A leucine near the end of a helix, with an arginine one turn before it and a glutamate just beyond, marked the site considered here on a bacterial DJ-1/PfpI domain-containing protein.

The target sequence was: MTDKRIAIVLIDEFADWELGLFAAAARAWLGSSIVHYTPGGRVVRSMGGLSVTPEAALEDLTLEDFDALAVIGSSGWEAPDAPDVGPILRAALLAERPVGAICGGTLAAARAGILKERRHTSNAADYLRDHVPDYDGSHYVETPRAVIDGGLVTAPGSAPASFATGLLGLIWPDHPVVGELTAMISAEHRAA

The starting design, a helical minibinder of 64 residues, was: GRRSVSEIIRRVVAETDNEAFYYSALAEYVEKLEADGDDDIDAMSDEELEELLRRFLAELMGDV

Here is the predicted structure of the unmutated complex.
């Protein structure tokens, strides 16, 4: 099994629950490497109070570094000084590499222009509209689950499970473990 | 010297604000074209390859 390299973008106040399931499953059960990127390579603090030392600076992230890319949510994406990840998001999708964006991470995707022609979702339609002046919502999908289109997975912050399984499914499209993980992760919410 | 893909990429990205980033992205794009069995790169003139790379760069920069 060939190891995949997954780049994960974290900023201050990143939502731990949006990272943990995806990254742990990818690393521990599917054998990928995980590399965390932060602005300036600085330590970031999670919503849950973890101090995270990244492997690399976000400014050094290039297409050669990864097979897939995930942008983890944070209220920090709402700020005018949020990092510009548009170039790397566009490069990844043009190179047909899976991209995930969740919660506040969907603001980064909207600013990158990658939602314009793709079905997508977020915390709410007005979340994107209220924070991204030129946002075009014509392909917005009102759903509590992740949406997958054109190599892109988008999700509300409340849907970490379908975000994780959706993105894993793009990275390993025929891997039987992904189906097993999907069933396991979903079990808590299924009614008998 | 002789035209190489690398030299053409450098010319294309010279006007950008991040030559290293865009060079890497364009180099990967060419590698993908070659890997997918598209042998048209070797058949392209310098001008054709430069035009292709400039269109791809415009998309990367969000200009389209």
């Amino acid at each position: 099994m060939t190891d995949k390299r997954i780049a994960i973008v974290l900023i201050d106040e990143f939502a731990d629950w949006e990272l943990g399931l995806f990254a742990a499953a990818a690393r521990a059960w599917l054998g990928s490497s995980i590399v965390h990127y932060t602005p300036g390579g600085r330590v970031v603090r999670s919503m849950g109070g973890l101090s995270v030392t990244p492997e690399a600076a976000l400014e050094d992230l290039t297409l050669e570094d990864f097979d897939a890319l995930a942008v983890i949510g944070s209220s920090g994406w709402e700020a005018p000084d949020a990092p510009d990840v548009g170039p790397i998001l566009r490069a990844a999708l043009l190179a047909e590499r899976p991209v995930g964006a969740i919660c506040g991470g969907t603001l980064a995707a909207a600013r990158a222009g990658i939602l314009k022609e793709r079905r997508h979702t977020s915390n709410a339609a007005d979340y994107l509209r209220d924070h991204v002046p030129d946002y075009d919502g014509s392909h917005y999908v009102e759903t509590p689950r992740a949406v997958i289109d054109g190599g892109l997975v988008t999700a509300p912050g409340s849907a970490p499970a379908s975000f994780a399984t959706g993105l894993l499914g793009l990275i390993w499209p025929d891997h039987p473990v992904v189906g097993e993980l999907t069933a396991m992760i979903s079990a808590e919410h299924r009614a008998a | 010297g002789r035209r190489s893909v690398s030299e053409i990429i450098r010319r294309v990205v010279a006007e950008t604000d991040n030559e290293a980033f865009y060079y890497s992205a364009l180099a990967e794009y060419v590698e993908k074209l070659e890997a997918d069995g598209d042998d048209d790169i070797d058949a392209m003139s310098d001008e054709e390859l430069e035009e292709l790379l400039r269109r791809f760069l415009a998309e990367l920069m969000g200009d389209v």

All structures and binding outcomes described here were computed, and none was measured. In each trial a script made substitutions in the best binder so far, called the reference. Residues belong to the binder unless identified as the target's.

Trial 1 made A25W in helix 2 and E59Q in helix 3. The starting design had no reliable placement on the target, so neither old residue had contacts to report. The variant was a poorer predicted binder. It could not be placed reliably either, which left the loss unexplained.

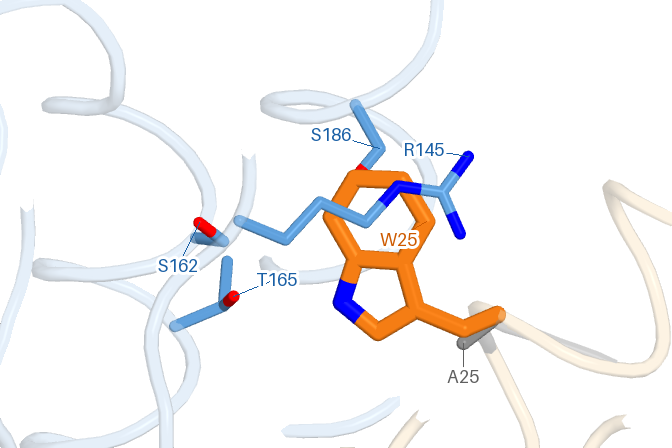
A25W is shown near target R145, S162, T165 and S186, with the old binder laid onto the new pose, the old side chain gray, the new one orange and target residues blue. Only one of the repeated predictions is pictured each time, with dashes for its possible hydrogen bonds; the discussion ignores those that don't recur across predictions.

Trial 2 combined Y22I and K32F in helix 2 with L60D in helix 3, again with no known contacts for the old residues. The calculation disfavored the set. The binder's position remained uncertain, and the starting design stayed the reference.

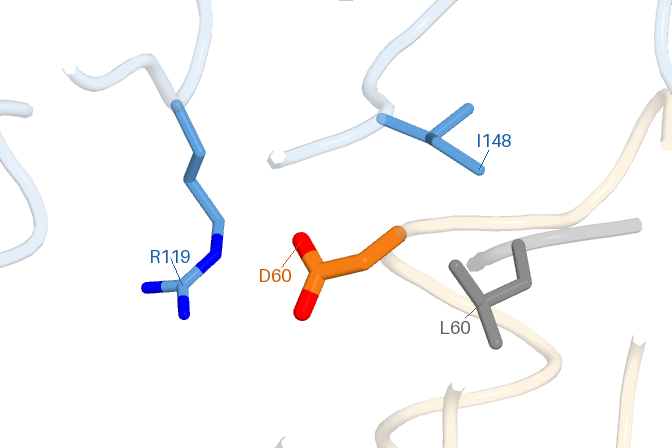
L60D is shown near target R119 and I148, with the old binder laid onto the new pose.

Trial 3 made L60I alone, moving the branch of that leucine one carbon closer to the backbone. The variant came out far ahead in the prediction and became the reference. The binder now had a well-defined position, with I60 against target P87 and A91 and a backbone hydrogen bond to target R90. Because leucine and isoleucine are equal in size and similarly nonpolar, the gain probably came from shape.

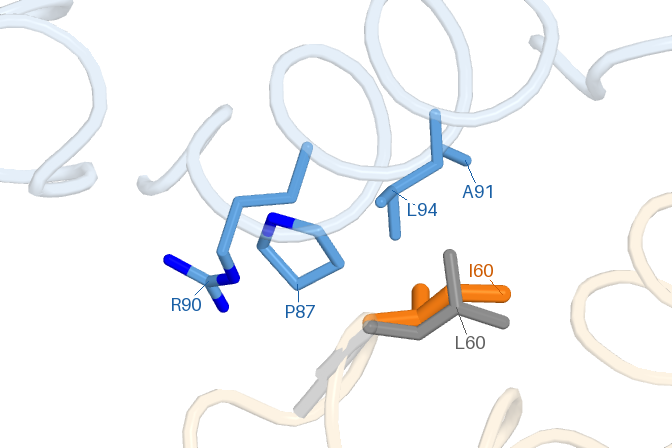
L60I is shown with target P87, R90, A91 and L94.

Trial 4 made A25L, K32I and E59R. A25 had rested on target L63, while K32 lay against target A95 and E96 and formed a salt bridge with the latter. E59 had touched target L94 and made a backbone hydrogen bond to target R90. The set was predicted to destabilize the complex greatly, and no dependable placement survived. Crowding at position 25 or loss of the salt bridge could have been responsible, but the effects were not separated.

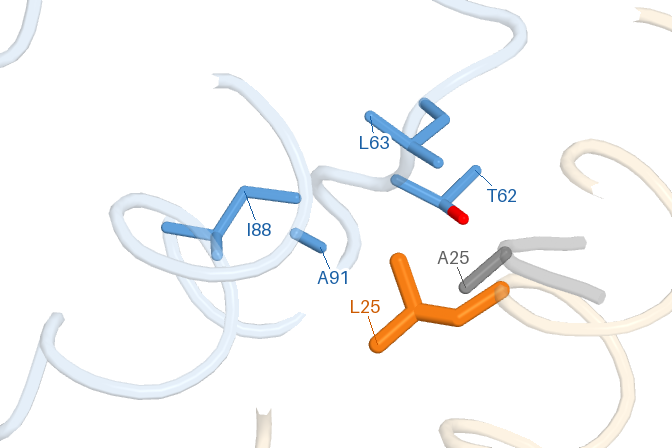
A25L is shown with target T62, L63, I88 and A91.

Trial 5 made R2D, F21L and E59K. R2, in helix 1, had no lasting target contact, F21 in helix 2 lay on target T62, P87 and I88, and E59 sat by target R90 and L94. The prediction was essentially unchanged, so the reference stood. L21 kept the phenylalanine's partners, K59 only grazed the glutamate's, and nearby helix 2 contacts rearranged. An aromatic ring seemed unnecessary at position 21.

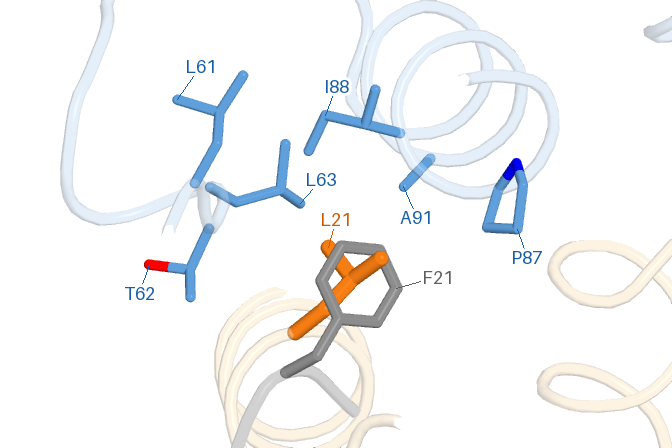
F21L is shown with target L61, T62, L63, P87, I88 and A91.

Trial 6 made A20G, E28N and G62P. In helix 2, A20 had no steady partner, while E28 touched target L63 and E64 and formed a salt bridge with target R97. G62, in the tail, had only brushed target R90. The calculation strongly disfavored this variant, and its position became uncertain. Glycine and asparagine tend to weaken helices and proline restricts the backbone, so the binder's own structure may have suffered.

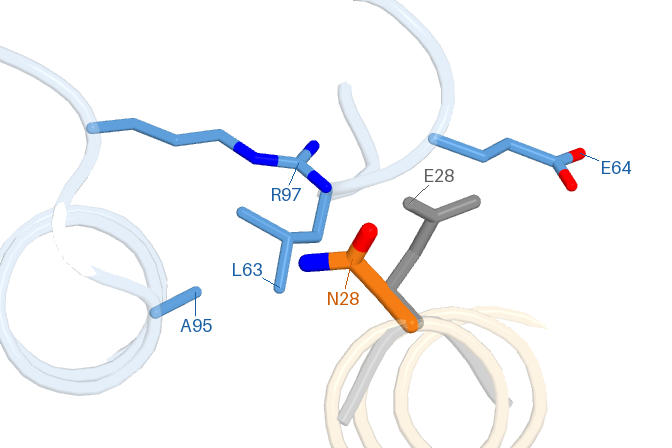
E28N is shown near target L63, E64, A95 and R97, with the variant laid onto the earlier pose.

Trial 7 made E28V, I41V and E59L. E28 had paired with target R97 but also sat near the like charge of target E64. The loop residue I41 had no steady contact, and E59 lay by target R90 and L94. These substitutions were predicted to stabilize the complex, and all were carried forward. V28 still touched target L63 and E64, with neither the salt bridge nor the repulsion, and L59 kept its predecessor's contacts. Relief of that repulsion, or a more nonpolar neighbor for target L94, may have helped.

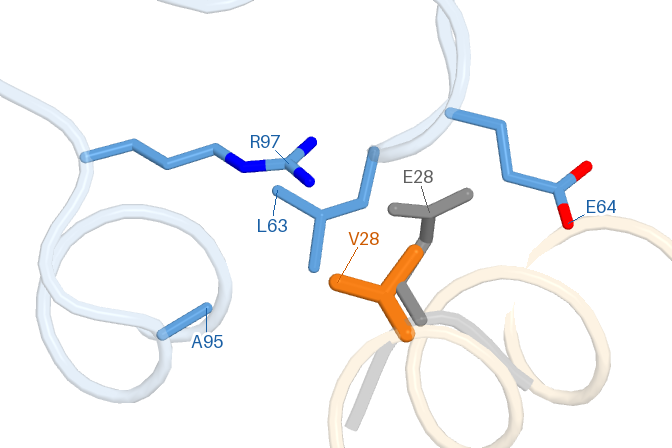
E28V is shown with target L63, E64, A95 and R97.

Trial 8 paired S24K in helix 2 with F56R in helix 3. S24 had touched target T62 and E64, hydrogen bonding to the glutamate's side chain and backbone, and F56 had leaned on target L94. The pair gave a better predicted binder and a new reference. K24 kept the serine's neighbors without the hydrogen bonds, while R56 both touched target L94 and bonded to its backbone. Some packing was lost at V28, K32 and I60. Backbone carbonyls at the end of a helix often lack partners, which may have made a donor such as arginine useful here.

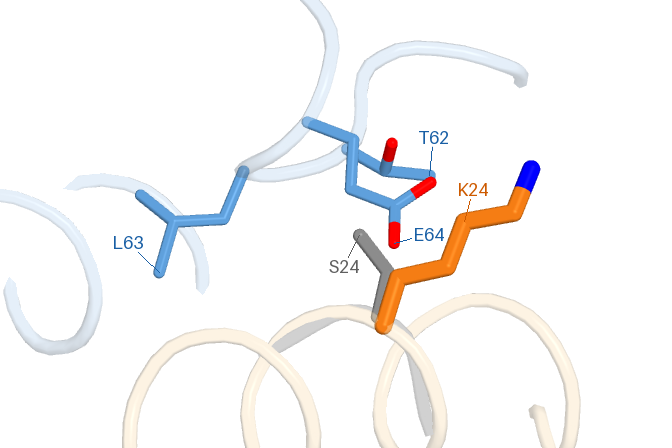
S24K is shown with target T62, L63 and E64.

Trial 9 made K24S, reverting the lysine that lay against target T62 and E64. The variant came out about level, and K24 was retained. Serine regained its hydrogen bonds to target E64 with no evident benefit, perhaps because exposed polar groups bond about as well to water. The reversion also pointed to F56R as the main source of the preceding gain.

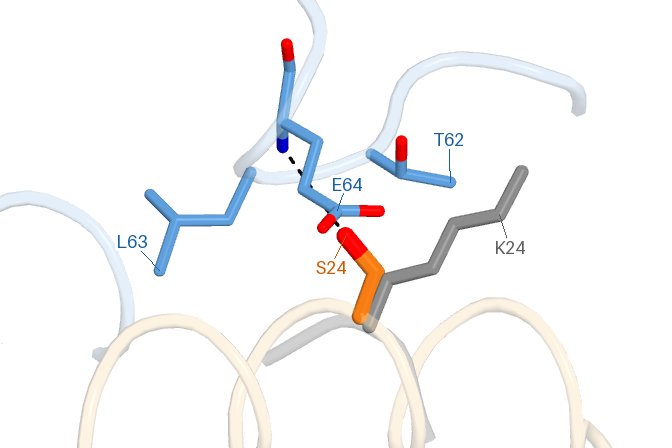
K24S is shown with target T62, L63 and E64.

Trial 10 made A20P, F21L and D39I. Neither A20 nor the loop residue D39 had a steady partner, and F21 lay on target T62, P87 and I88. The calculation favored the set, which became the reference. The binder shifted, placing L21 on target P87, I88 and A91, while P20 and I39 made no lasting contact. D17 gained a salt bridge to target R90, and Y22 gained a hydrogen bond to that arginine and contact with target P87. Meanwhile K24 left target T62, V28 left target L63 and L59 left target L94. The new seating may explain the gain, but it could not be assigned to F21L, which had also appeared in the neutral trial 5.

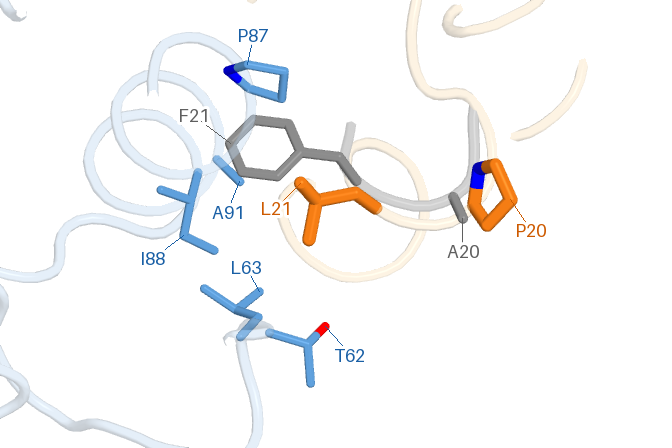
F21L and A20P are shown near target T62, L63, P87, I88 and A91, with the old binder laid onto the new pose.

Trial 11 made Y22Q alone. The tyrosine had stretched along target P87, R90, A91 and L94 and hydrogen bonded to the arginine. The variant fell far behind in the prediction. Q22 reached only target L94, and I60 lost its contact with target R90. Glutamine can form hydrogen bonds too, but it apparently could not replace a broad ring lying across successive turns of the target helix.

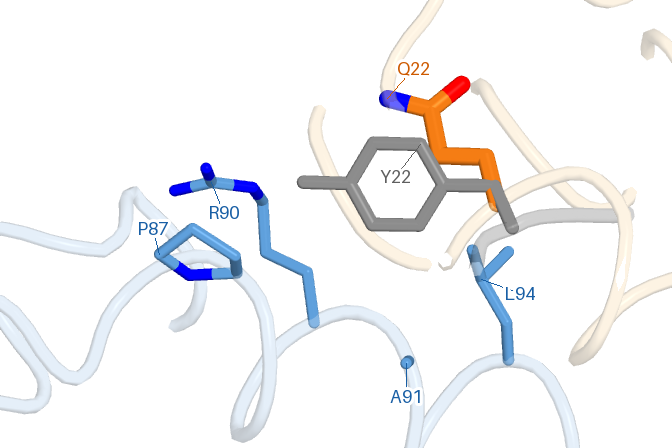
Y22Q is shown with target P87, R90, A91 and L94.

Trial 12 made K24F, L57M and L59R. In the shifted arrangement, K24 had a salt bridge with target E64 and L57 touched target L94. L59 lay on target E117, with a backbone hydrogen bond to target R118. The result was a much poorer predicted binder. F24 touched target L63 and E64 without the salt bridge, and M57 stayed on target L94. R59 gained a hydrogen bond to the backbone of target E117 and a salt bridge with target D149, but sat near the positive target R118. That repulsion and the lost charge pair at position 24 may have outweighed the additions.

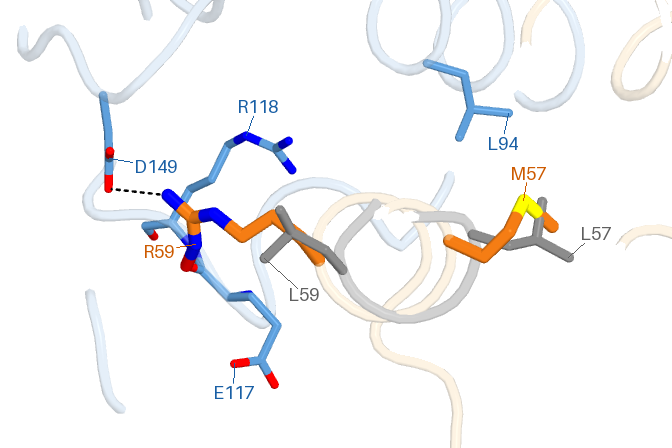
L59R and L57M are shown with target L94, E117, R118 and D149.

Trial 13 made L21F, I60Y and M61E. L21 had covered target P87, I88 and A91, I60 had nestled against target R90, L93 and L94, and M61 had touched target R90. Together they were predicted to destabilize the complex severely, and the binder lost its defined position. Phenylalanine had been tolerated at position 21 before the shift, so the bulky Y60 or charged E61 seemed likelier causes, though neither was tested alone.

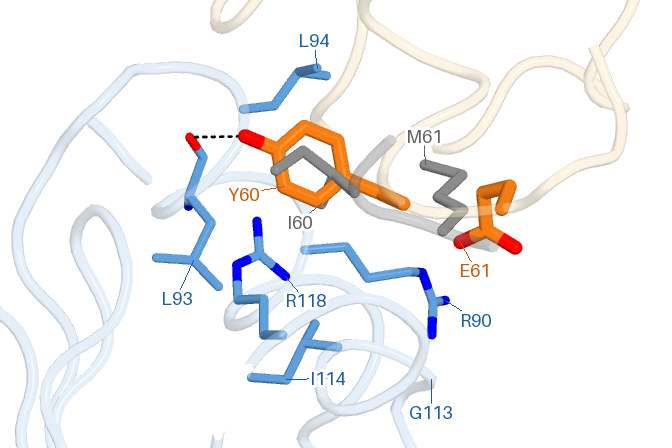
I60Y and M61E are shown with target R90, L93, L94, G113, I114 and R118.

Trial 14 made R56E and I60E. R56 had hydrogen bonded to the backbone of target L93 and L94, and I60 had lain against both leucines and target R90. The pair was heavily disfavored by the calculation, and no reliable placement emerged. A glutamate side chain cannot donate hydrogen bonds to carbonyls and is costly to bury among leucines, so either substitution could have done harm.

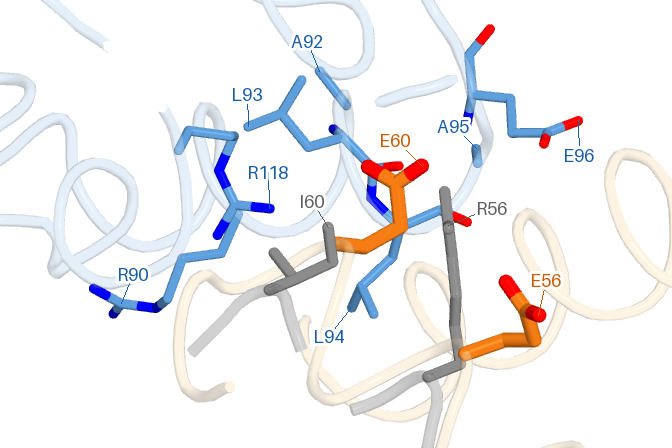
I60E and R56E are shown near target R90, A92, L93, L94, A95, E96 and R118, with the variant laid onto the earlier pose.

Trial 15 made K32W and R56H. K32 had touched target E96 and bonded to its backbone, while R56 bonded to the backbone of target L93 and L94. This variant came out far behind and could not be positioned with confidence. Both substitutions exchanged a flexible, positive side chain for a rigid ring, which probably reached those backbone groups less easily.

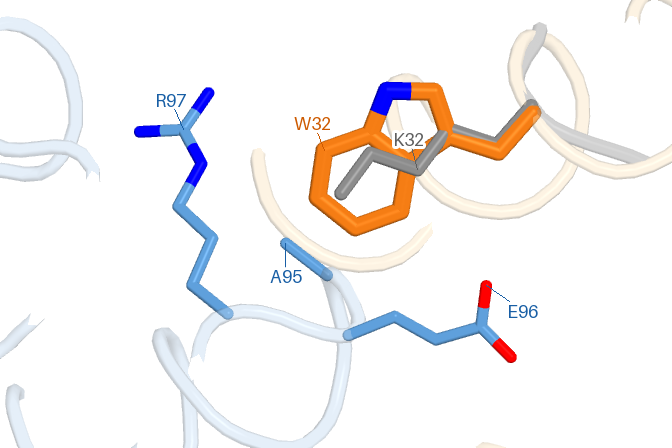
K32W is shown near target A95, E96 and R97, with the variant laid onto the earlier pose.

Trial 16 made V28A, K32M and I60F. V28 had touched target A95, K32 had bonded to the backbone of target E96, and I60 sat on target R90, L93 and L94. A far poorer predicted binder resulted. A28 hardly reached the target, M32 lost the hydrogen bond, and F60 kept the leucines but traded target R90 for target R118. L26 also left target L94, and L59 lost its backbone bond to target R118. A new salt bridge from R56 to target E96 apparently did not offset these scattered losses.

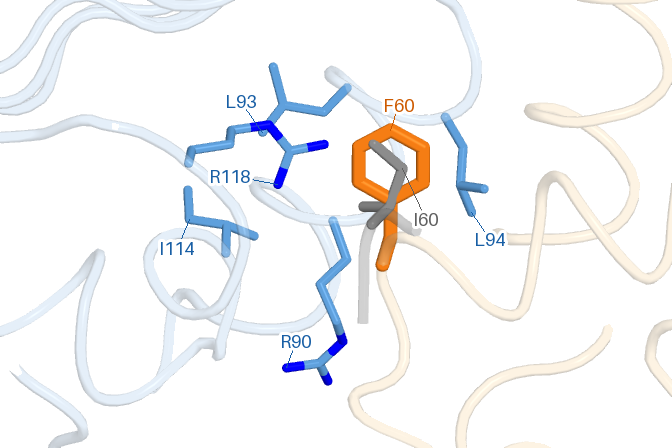
I60F is shown with target R90, L93, L94, I114 and R118.

Trial 17 made R56K, replacing the arginine that touched target L94 and bonded to the backbone of target L93 and L94. The calculation showed no real preference, and R56 stayed. K56 lost those bonds but kept the packing and formed a salt bridge with target E96, while G62 gained a backbone hydrogen bond to target K116. One set of polar contacts seemed to compensate for the other.

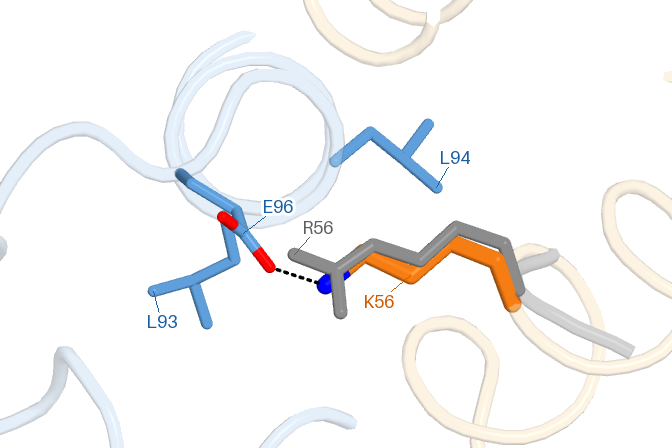
R56K is shown with target L93, L94 and E96.

The best design overall was the reference from trial 10, a far better predicted binder than the start, with a confidently modelled interface. It carried A20P, F21L, S24K, E28V, D39I, I41V, F56R, E59L and L60I.

Its sequence was: GRRSVSEIIRRVVAETDNEPLYYKALAVYVEKLEADGDIDVDAMSDEELEELLRRRLALIMGDV

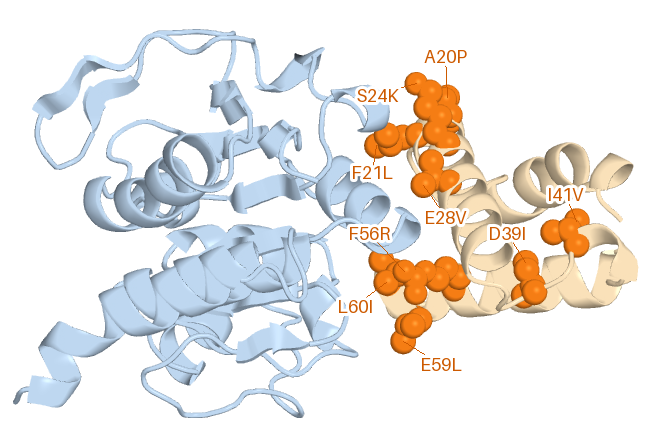
The whole final complex is shown with the target pale blue, the binder pale orange and side chains that differ from the start as orange spheres.

The predictions favored a binder whose helices 2 and 3 covered the target helix from P87 to A95, with Y22, A25, L26, R56, L57 and I60 gathered around target L94. The clearest evidence, from single substitutions, supported isoleucine over leucine at position 60 and tyrosine over glutamine at position 22. Position 56 suited a long, positive side chain, either arginine or lysine, and position 21 accommodated a nonpolar one. Support for a small A25, for nonpolar V28, L59 and M61, and for K32 beside target E96 was less direct, since those residues changed only in groups. At the rim, D17, K24 and D63 paired with target R90, E64 and K116 respectively, although serine had served equally well at position 24 before the shift.

The calculation disfavored losing the ring at position 22. It also disfavored combinations that put an aromatic or acidic residue at 60, glutamate or histidine at 56, a larger residue at 25, an uncharged one at 32 or arginine at 59. Extra salt bridges did not rescue variants that gave up established contacts elsewhere, so the predictions favored preserving the close nonpolar fit first and matching charges around it.